Substitutions in a minibinder designed against a SelB winged-helix protein

The starting design is an 83-residue minibinder that rests its first and third helices against a mostly helical patch on the elongation factor SelB fourth winged-helix domain-containing protein of Ardenticatena maritima. Nothing here has been measured: all structures and effects on binding are computed predictions.

Target sequence: MDQLLAAFRAHPTRPPSASEAARMVGEDVLDLLIARGDLVRVSADVLFLPETYAQMVERIQALIRERGSVTVAEVRDQLETSRKYAVALLEHLDERRITRRVGDARVLR

Starting design: PSAAERLRELRLHLRIFRRLKTAYRLGKPALRRAFRRAARKHPAQRPTIRKIYRYFKRKLRARNGQADDDDDDDDDADADADA

In silico complex, binder last:
């Protein structure tokens, strides 16, 4: 477990996948960490540390307030992450009814 | 806490998690009873047990396709938590 959390800390915005994490510690331990709040599940395969998740969500909201909208490419670049993680974050925020998709962009709901 | 203490705590949390997982499969009344039993048996672990309970309540709502938020507030009062 300590080894898994160290891997998340080493690459906060491009962390291990849920599949990789489950291979390291087992599915029940991974699910326990999510239940305890030690990790935040954003999609089936994407997890973040809670502090990283909070910072990224706040930054996305700030970008939308500043610019009116935000694209996947802008989120990827501003959060210094990949398209995989940027898409996962934005779809998660859509599901949580924080953002909504308008064409190629997202706006605050 | 020592490495041995952290491991014992993890094993305890995992045991509680698995018991609530089994109860969650049976439905909300069983999950609620398992939560109350675990919280009585392990008072020092009550904050963690509550997190595990909320996790399974969310899974149960997703499985049933419901978005009723009223159920979440009632469970906190039932767990002997001070308001």
């Amino acid at each position: 477990m300590d080894q898994l959390l160290a891997a998340f800390r080493a690459h906060p915005t491009r962390p291990p996948s849920a599949s990789e994490a489950a291979r390291m510690v087992g599915e029940d331990v991974l699910d326990l960490l999510i239940a305890r709040g030690d990790l935040v599940r954003v999609s089936a395969d994407v997890l973040f540390l809670p502090e990283t998740y909070a910072q990224m969500v706040e930054r996305i909201q700030a970008l939308i307030r500043e610019r009116g909208s935000v694209t996947v490419a802008e989120v990827r670049d501003q959060l210094e992450t990949s398209r995989k993680y940027a898409v996962a974050l934005l779809e998660h925020l859509d599901e949580r009814r924080i953002t909504r998709r308008v064409g190629d962009a997202r706006v605050l709901r | 806490p020592s490495a041995a203490e952290r491991l014992r705590e993890l094993r305890l949390h995992l045991r509680i998690f698995r018991r609530l997982k089994t109860a969650y499969r049976l439905g909300k009344p069983a999950l609620r009873r398992a939560f109350r039993r675990a919280a009585r048996k392990h008072p020092a672990q009550r904050p963690t047990i509550r997190k595990i309970y909320r996790y399974f309540k969310r899974k149960l709502r997703a499985r049933n396709g419901q978005a009723d938020d009223d159920d979440d507030d009632d469970d906190d009062a039932d767990a002997d938590a001070d308001a």

In binder helix 1, Leu10 touches target Met1, while His13, Leu14 and Phe17 gather around target Leu32. Binder Arg18 and Lys21 form salt bridges with target Asp28, and binder Arg6 with target Asp2. From helix 3, Thr48 and Lys51 meet target Arg36, Ile52 touches target Leu32, and Tyr55 lies against target Ile34 and Ala35.

1. If the binder acquires K51H, the complex is predicted to be less stable. Lys51 in helix 3 lies against target Arg36 and hydrogen-bonds to its backbone. Histidine keeps the packing but loses the bond, probably because it has less reach. The starting design is retained.

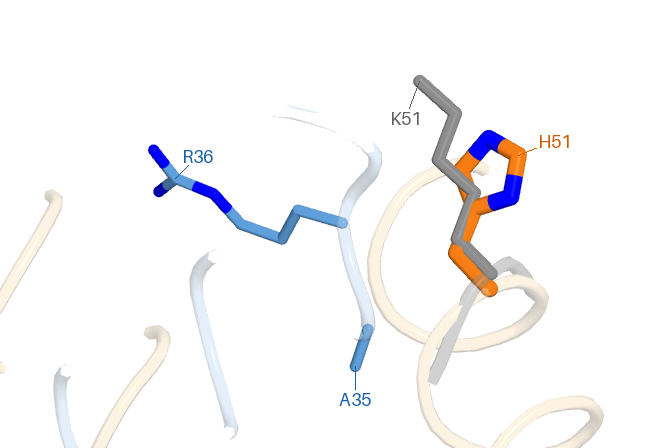
K51H near target Ala35 and Arg36, with the old side chain gray, the new one orange and target residues blue. Throughout, dashed lines are the polar contacts of just the one model drawn; a bond that most other predictions lack is treated as absent in the text.

2. Relative to the best design so far, F17R seems to leave predicted complex formation about the same. Arginine preserves this helix 1 position's contacts with target Asp31 and Leu32, reaches Ala35 and forms a salt bridge with Asp31. However, binder Lys21 loses its salt bridge, Lys51 loses its hydrogen bond, and Ile52 shifts from target Leu32 to Ala35 and Arg36. Gains and losses may cancel, and Phe17 stays.

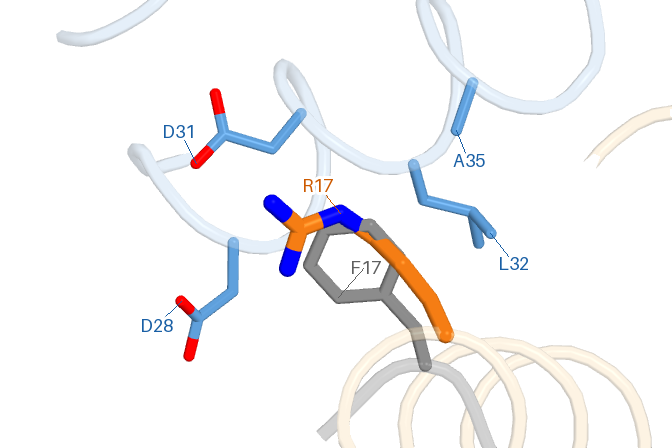
F17R with target Asp28, Asp31, Leu32 and Ala35.

3. In the Q66E candidate, modelled binding is preserved. Neither glutamine nor glutamate makes a lasting target contact from this binder loop, so the added charge has no evident partner. The substitution is not kept.

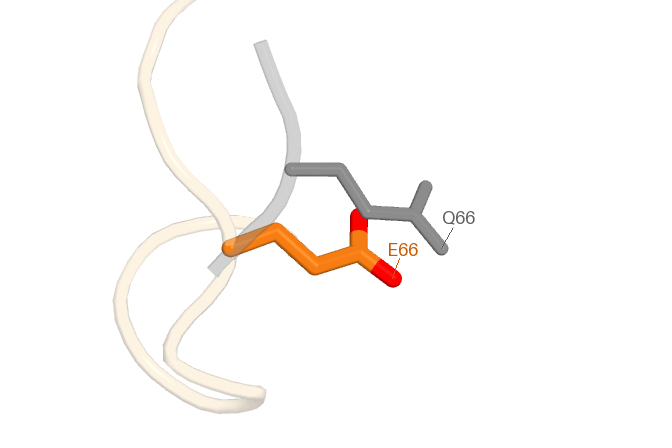
Q66E, with no target residue near enough to draw.

4. Following L10Y, predicted binding is essentially unaltered. The larger side chain extends from helix 1 to target Val29 and Leu32 as well as Met1. The cost of placing a hydroxyl near these nonpolar groups may offset the extra packing. Tyrosine is not adopted.

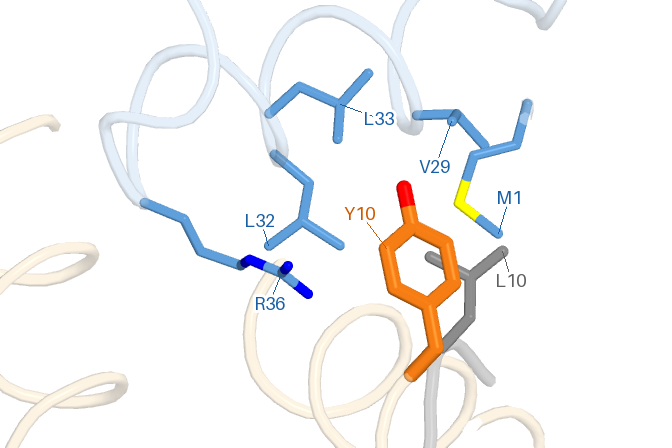
L10Y with target Met1, Val29, Leu32, Leu33 and Arg36.

5. As for F17I, the binder is expected to end up binding worse. Isoleucine still touches target Asp31 and Leu32 and adds Asp28. Binder Lys21 and Lys59 gain salt bridges to target Asp31, while binder Lys51 loses its hydrogen bond. These contacts do not readily explain the decline, although a β-branched residue may suit the helix less well than phenylalanine or arginine. Phe17 remains.

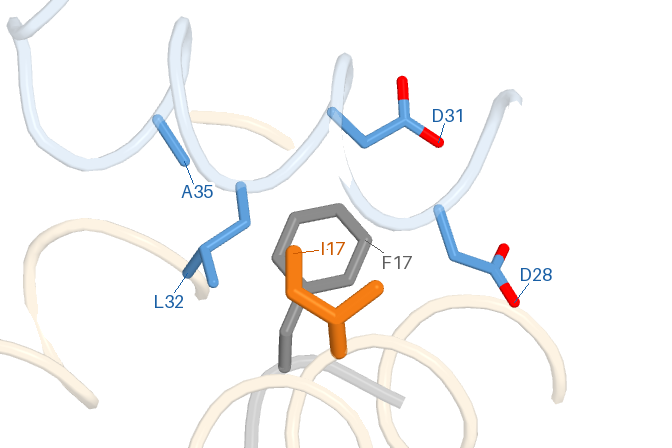
F17I beside target Asp28, Asp31, Leu32 and Ala35.

6. If the binder acquires L10F, L26K and D68P, the complex is predicted to be more stable. Where leucine reaches only target Met1, Phe10 also meets Val29, Leu32, Leu33 and Arg36, a largely nonpolar surface suited to an aromatic ring. Binder positions 26, in helix 1, and 68, in a loop, have no persistent target contact before or after. Phe10 is thus a plausible contributor, but its effect is not isolated. All three substitutions are carried forward.

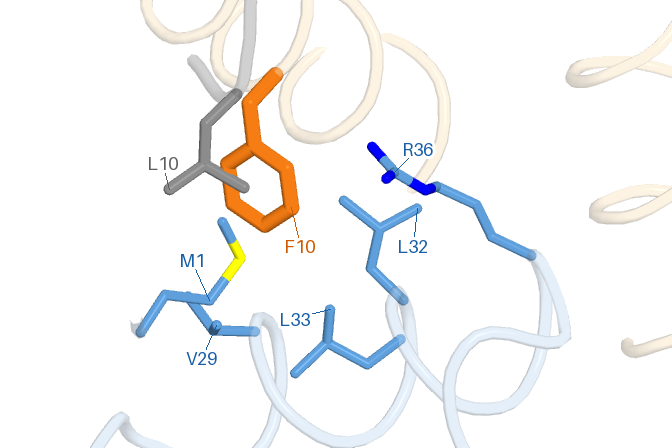
L10F with target Met1, Val29, Leu32, Leu33 and Arg36.

7. Relative to this new best design, F10Y, L14Q and K21M together seem to disfavor complex formation in the model. Along helix 1, Tyr10 retains only target Met1 and Leu32, Gln14 retains only Leu32, and Met21 gives up the salt bridge to target Asp28. Binder Arg18 loses its bridge too, and His13 leaves target Leu32. New contacts from binder Phe17 and Ile52 to target Ala35 apparently cannot replace the lost packing and charge pairing. The candidate is discarded.

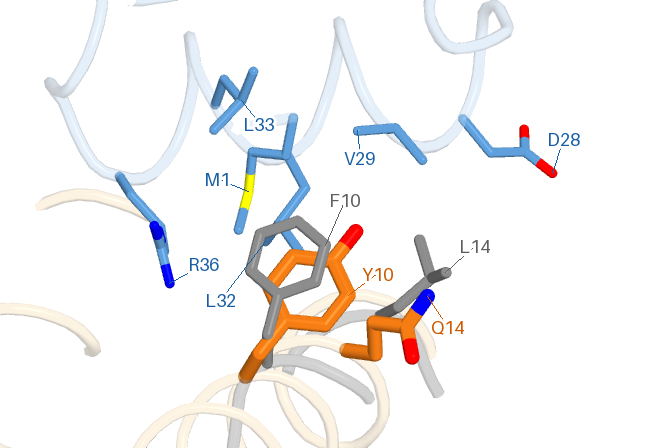
F10Y and L14Q with target Met1, Asp28, Val29, Leu32, Leu33 and Arg36.

8. In the candidate carrying L14G, F17L and R18Q, computed binding is diminished. Leu14 covers target Asp28, Val29 and Leu32, whereas glycine only grazes Leu32. Leu17 lacks the contact with target Asp28 that Phe17 now makes, and Gln18 replaces the salt bridge there with a hydrogen bond. Binder Ile52 and Tyr55 also lose target Leu32 and Asp31, respectively. The smaller side chains probably leave the interface underfilled, and glycine may loosen helix 1. None is kept.

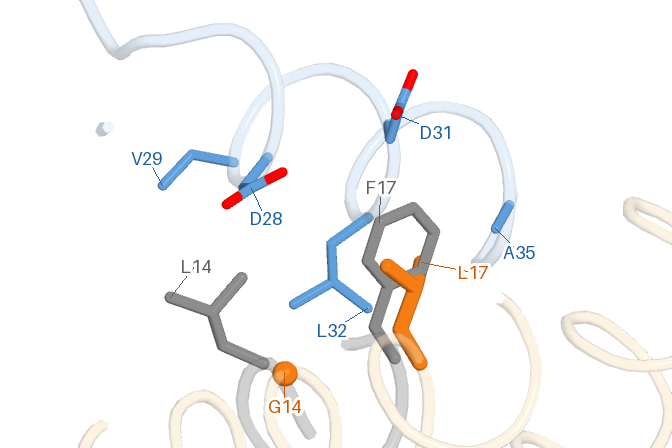
F17L and L14G with target Asp28, Val29, Asp31, Leu32 and Ala35.

9. Following E5Q, predicted binding is much as before. This helix 1 position does not steadily engage the target with either side chain, which may be why removing its charge matters little. Glu5 stays.

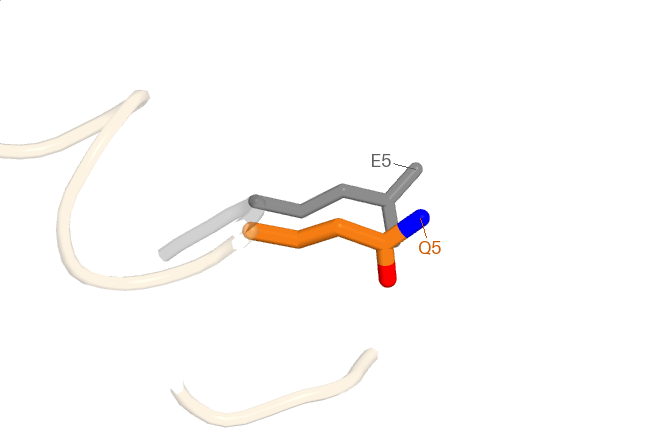
E5Q, with no target residue close enough to appear.

10. As for R18Y, K51L and I52V, the binder ends up binding worse in the model. Tyr18 touches and hydrogen-bonds to target Asp28 but offers no opposite charge. Leu51 rests on target Arg36 without bonding to its backbone, and the shorter Val52 only brushes target Leu32 and Ala35. Binder Leu14 also loses target Asp28. Any of these losses could contribute, and the candidate is set aside.

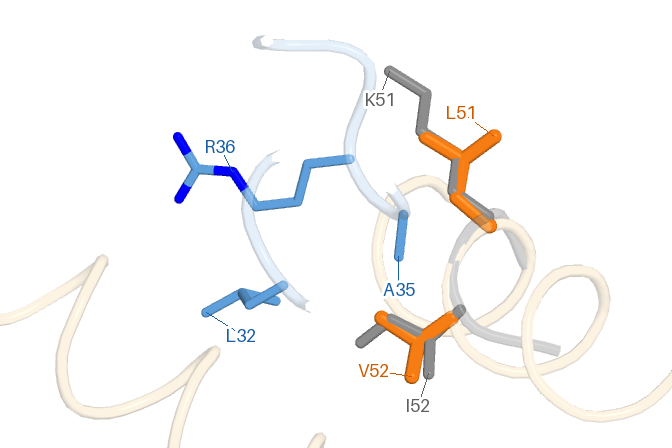
K51L and I52V with target Leu32, Ala35 and Arg36.

11. If the binder acquires Y55F, the complex is expected to be about as stable as before. The ring on helix 3 still meets target Asp31 and Ala35, though no longer Ile34. This suggests that neither that contact nor the hydroxyl is essential. Tyr55 is retained.

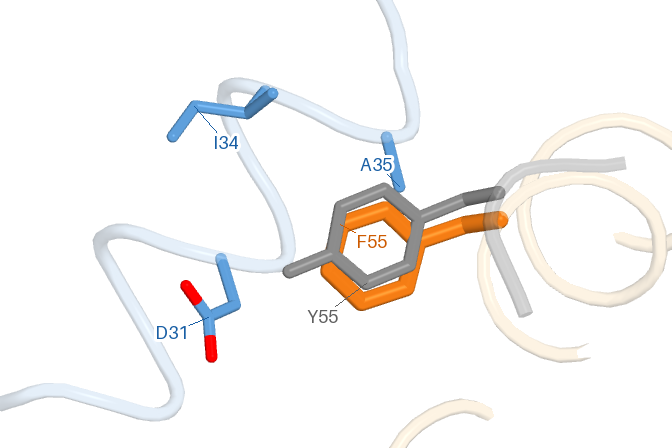
Y55F with target Asp31, Ile34 and Ala35.

12. Relative to the best design so far, H13Q appears to leave modelled complex formation unaffected. Glutamine loses the packing against target Leu32 but preserves the hydrogen bond from helix 1 to target Arg36, so its amide seems an adequate substitute for the polar ring. His13 remains.

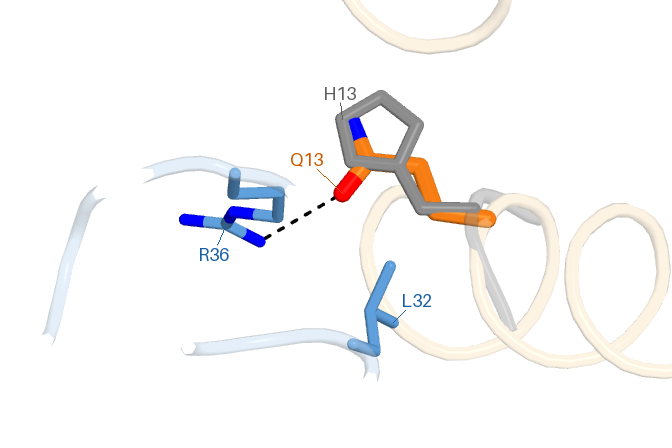
H13Q with target Leu32 and Arg36.

13. In the candidate with K21M alone, predicted binding is preserved. The salt bridge from helix 1 to target Asp28 gives way to a glancing contact. Binder Phe17 trades target Asp28 for Ala35, and binder Tyr55 loses target Asp31. This bridge therefore seems dispensable, and K21M by itself is unlikely to explain candidate 7. Lys21 stays.

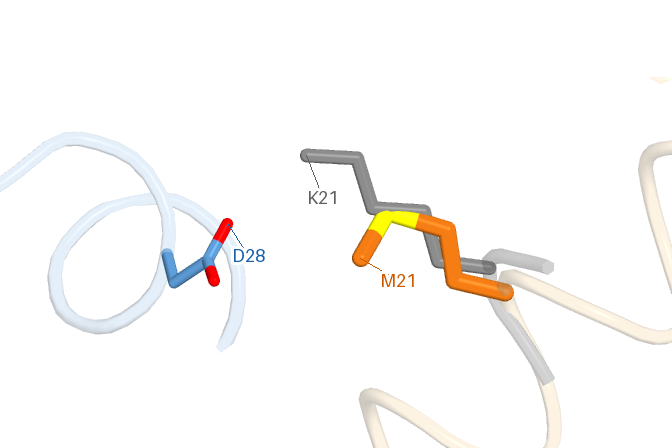
K21M beside target Asp28.

14. Following F10Y, F17Y and K51E, predicted binding is greatly reduced. Tyr10 loses target Val29, Leu33 and Arg36, while Tyr17 keeps the existing contacts and adds a hydrogen bond to target Asp31. Glu51 scarcely reaches target Ala35 and Arg36, and its carboxylate cannot donate the hydrogen bond that lysine gives the backbone. Weakening both helices' contacts at once may explain the large decline, though the individual effects are unresolved. None is adopted.

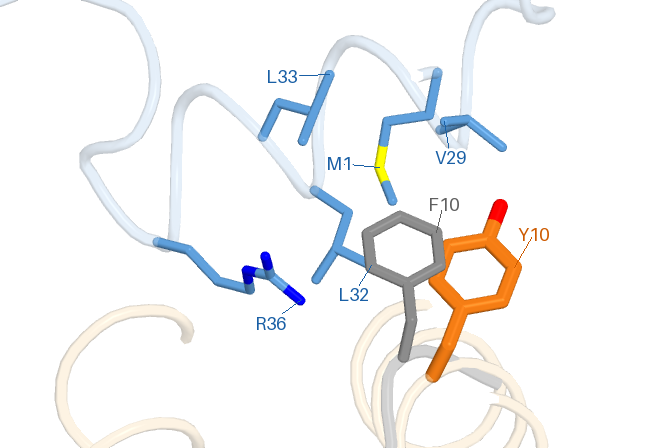
F10Y with target Met1, Val29, Leu32, Leu33 and Arg36.

15. As for L14F, F17I and K51L, the binder is predicted to bind far worse, and it sits differently on the target. Phe14 leaves target Asp28 and Leu32 to lie against Met1, Val25 and Val29. Ile17 exchanges target Asp28 and Asp31 for Val29 and Leu33 while keeping Leu32, and Leu51 moves from target Arg36 to Ala35. The reshaped side chains may no longer fit the original arrangement, despite all being hydrophobic. The candidate is discarded.

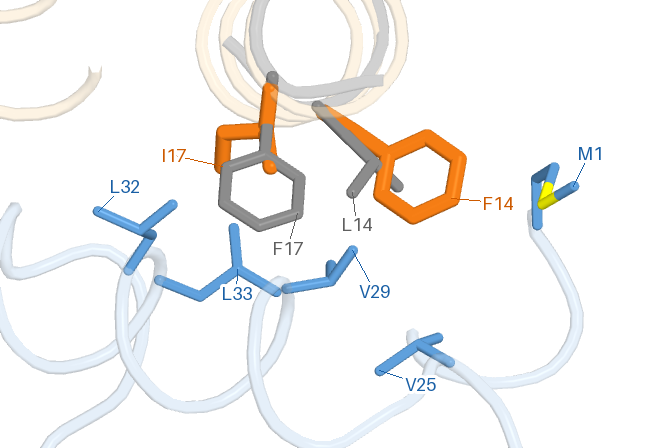
F17I and L14F, with the old binder overlaid on the new pose, near target Met1, Val25, Val29, Leu32 and Leu33.

16. If the binder acquires L7R, the complex is predicted to be more stable. Neither residue at this helix 1 position makes a sustained target contact, so the contacts do not explain the gain. Arginine might suit solvent exposure better or attract acidic target residues from a distance, but both ideas are conjecture. The substitution is kept.

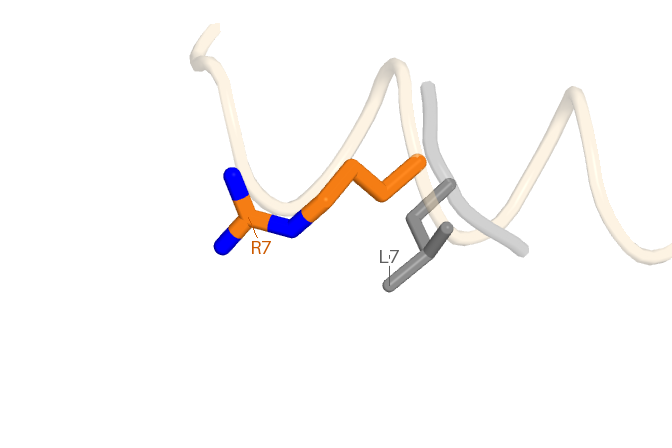
L7R, with no target residue within drawing range.

The best design overall carries L7R, L10F, L26K and D68P. It is predicted to bind better than the starting design, and its interface is modelled with confidence.

Final design: PSAAERRREFRLHLRIFRRLKTAYRKGKPALRRAFRRAARKHPAQRPTIRKIYRYFKRKLRARNGQAPDDDDDDDDADADADA

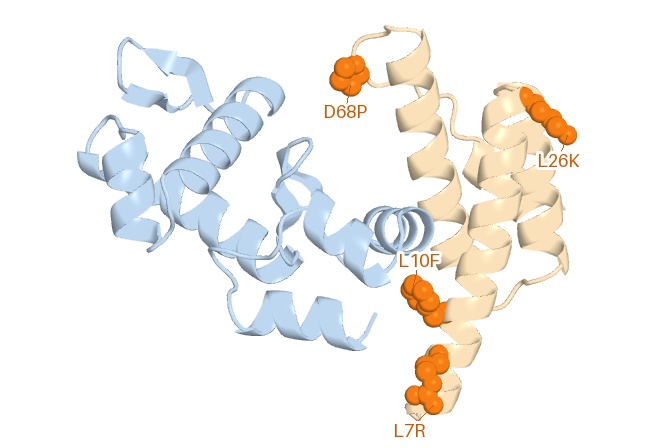
The whole final complex, with the target pale blue, the binder pale orange and side chains that differ from the start as orange spheres.

Against this target, the predictions favor a closely fitted hydrophobic center around target Leu32, supplied by binder Phe10, Leu14, Phe17 and Ile52. Phenylalanine gives the broadest packing among the residues tried at position 10, while position 17 accepts arginine but fares worse with isoleucine. At the edges, they favor a positive side chain at binder position 18 facing target Asp28, and a long hydrogen-bond donor at position 51 reaching the backbone of target Arg36. The support for Phe10, Leu14, Arg18 and Ile52 comes from combined substitutions and is correspondingly less certain.

The predictions tolerate glutamine at binder position 13, methionine at 21 and phenylalanine at 55, and they favor arginine at 7, outside the direct interface. They disfavor histidine at 51, along with combinations that shrink the central side chains, make them more polar or alter their shape while also removing the polar links to target Asp28 or Arg36.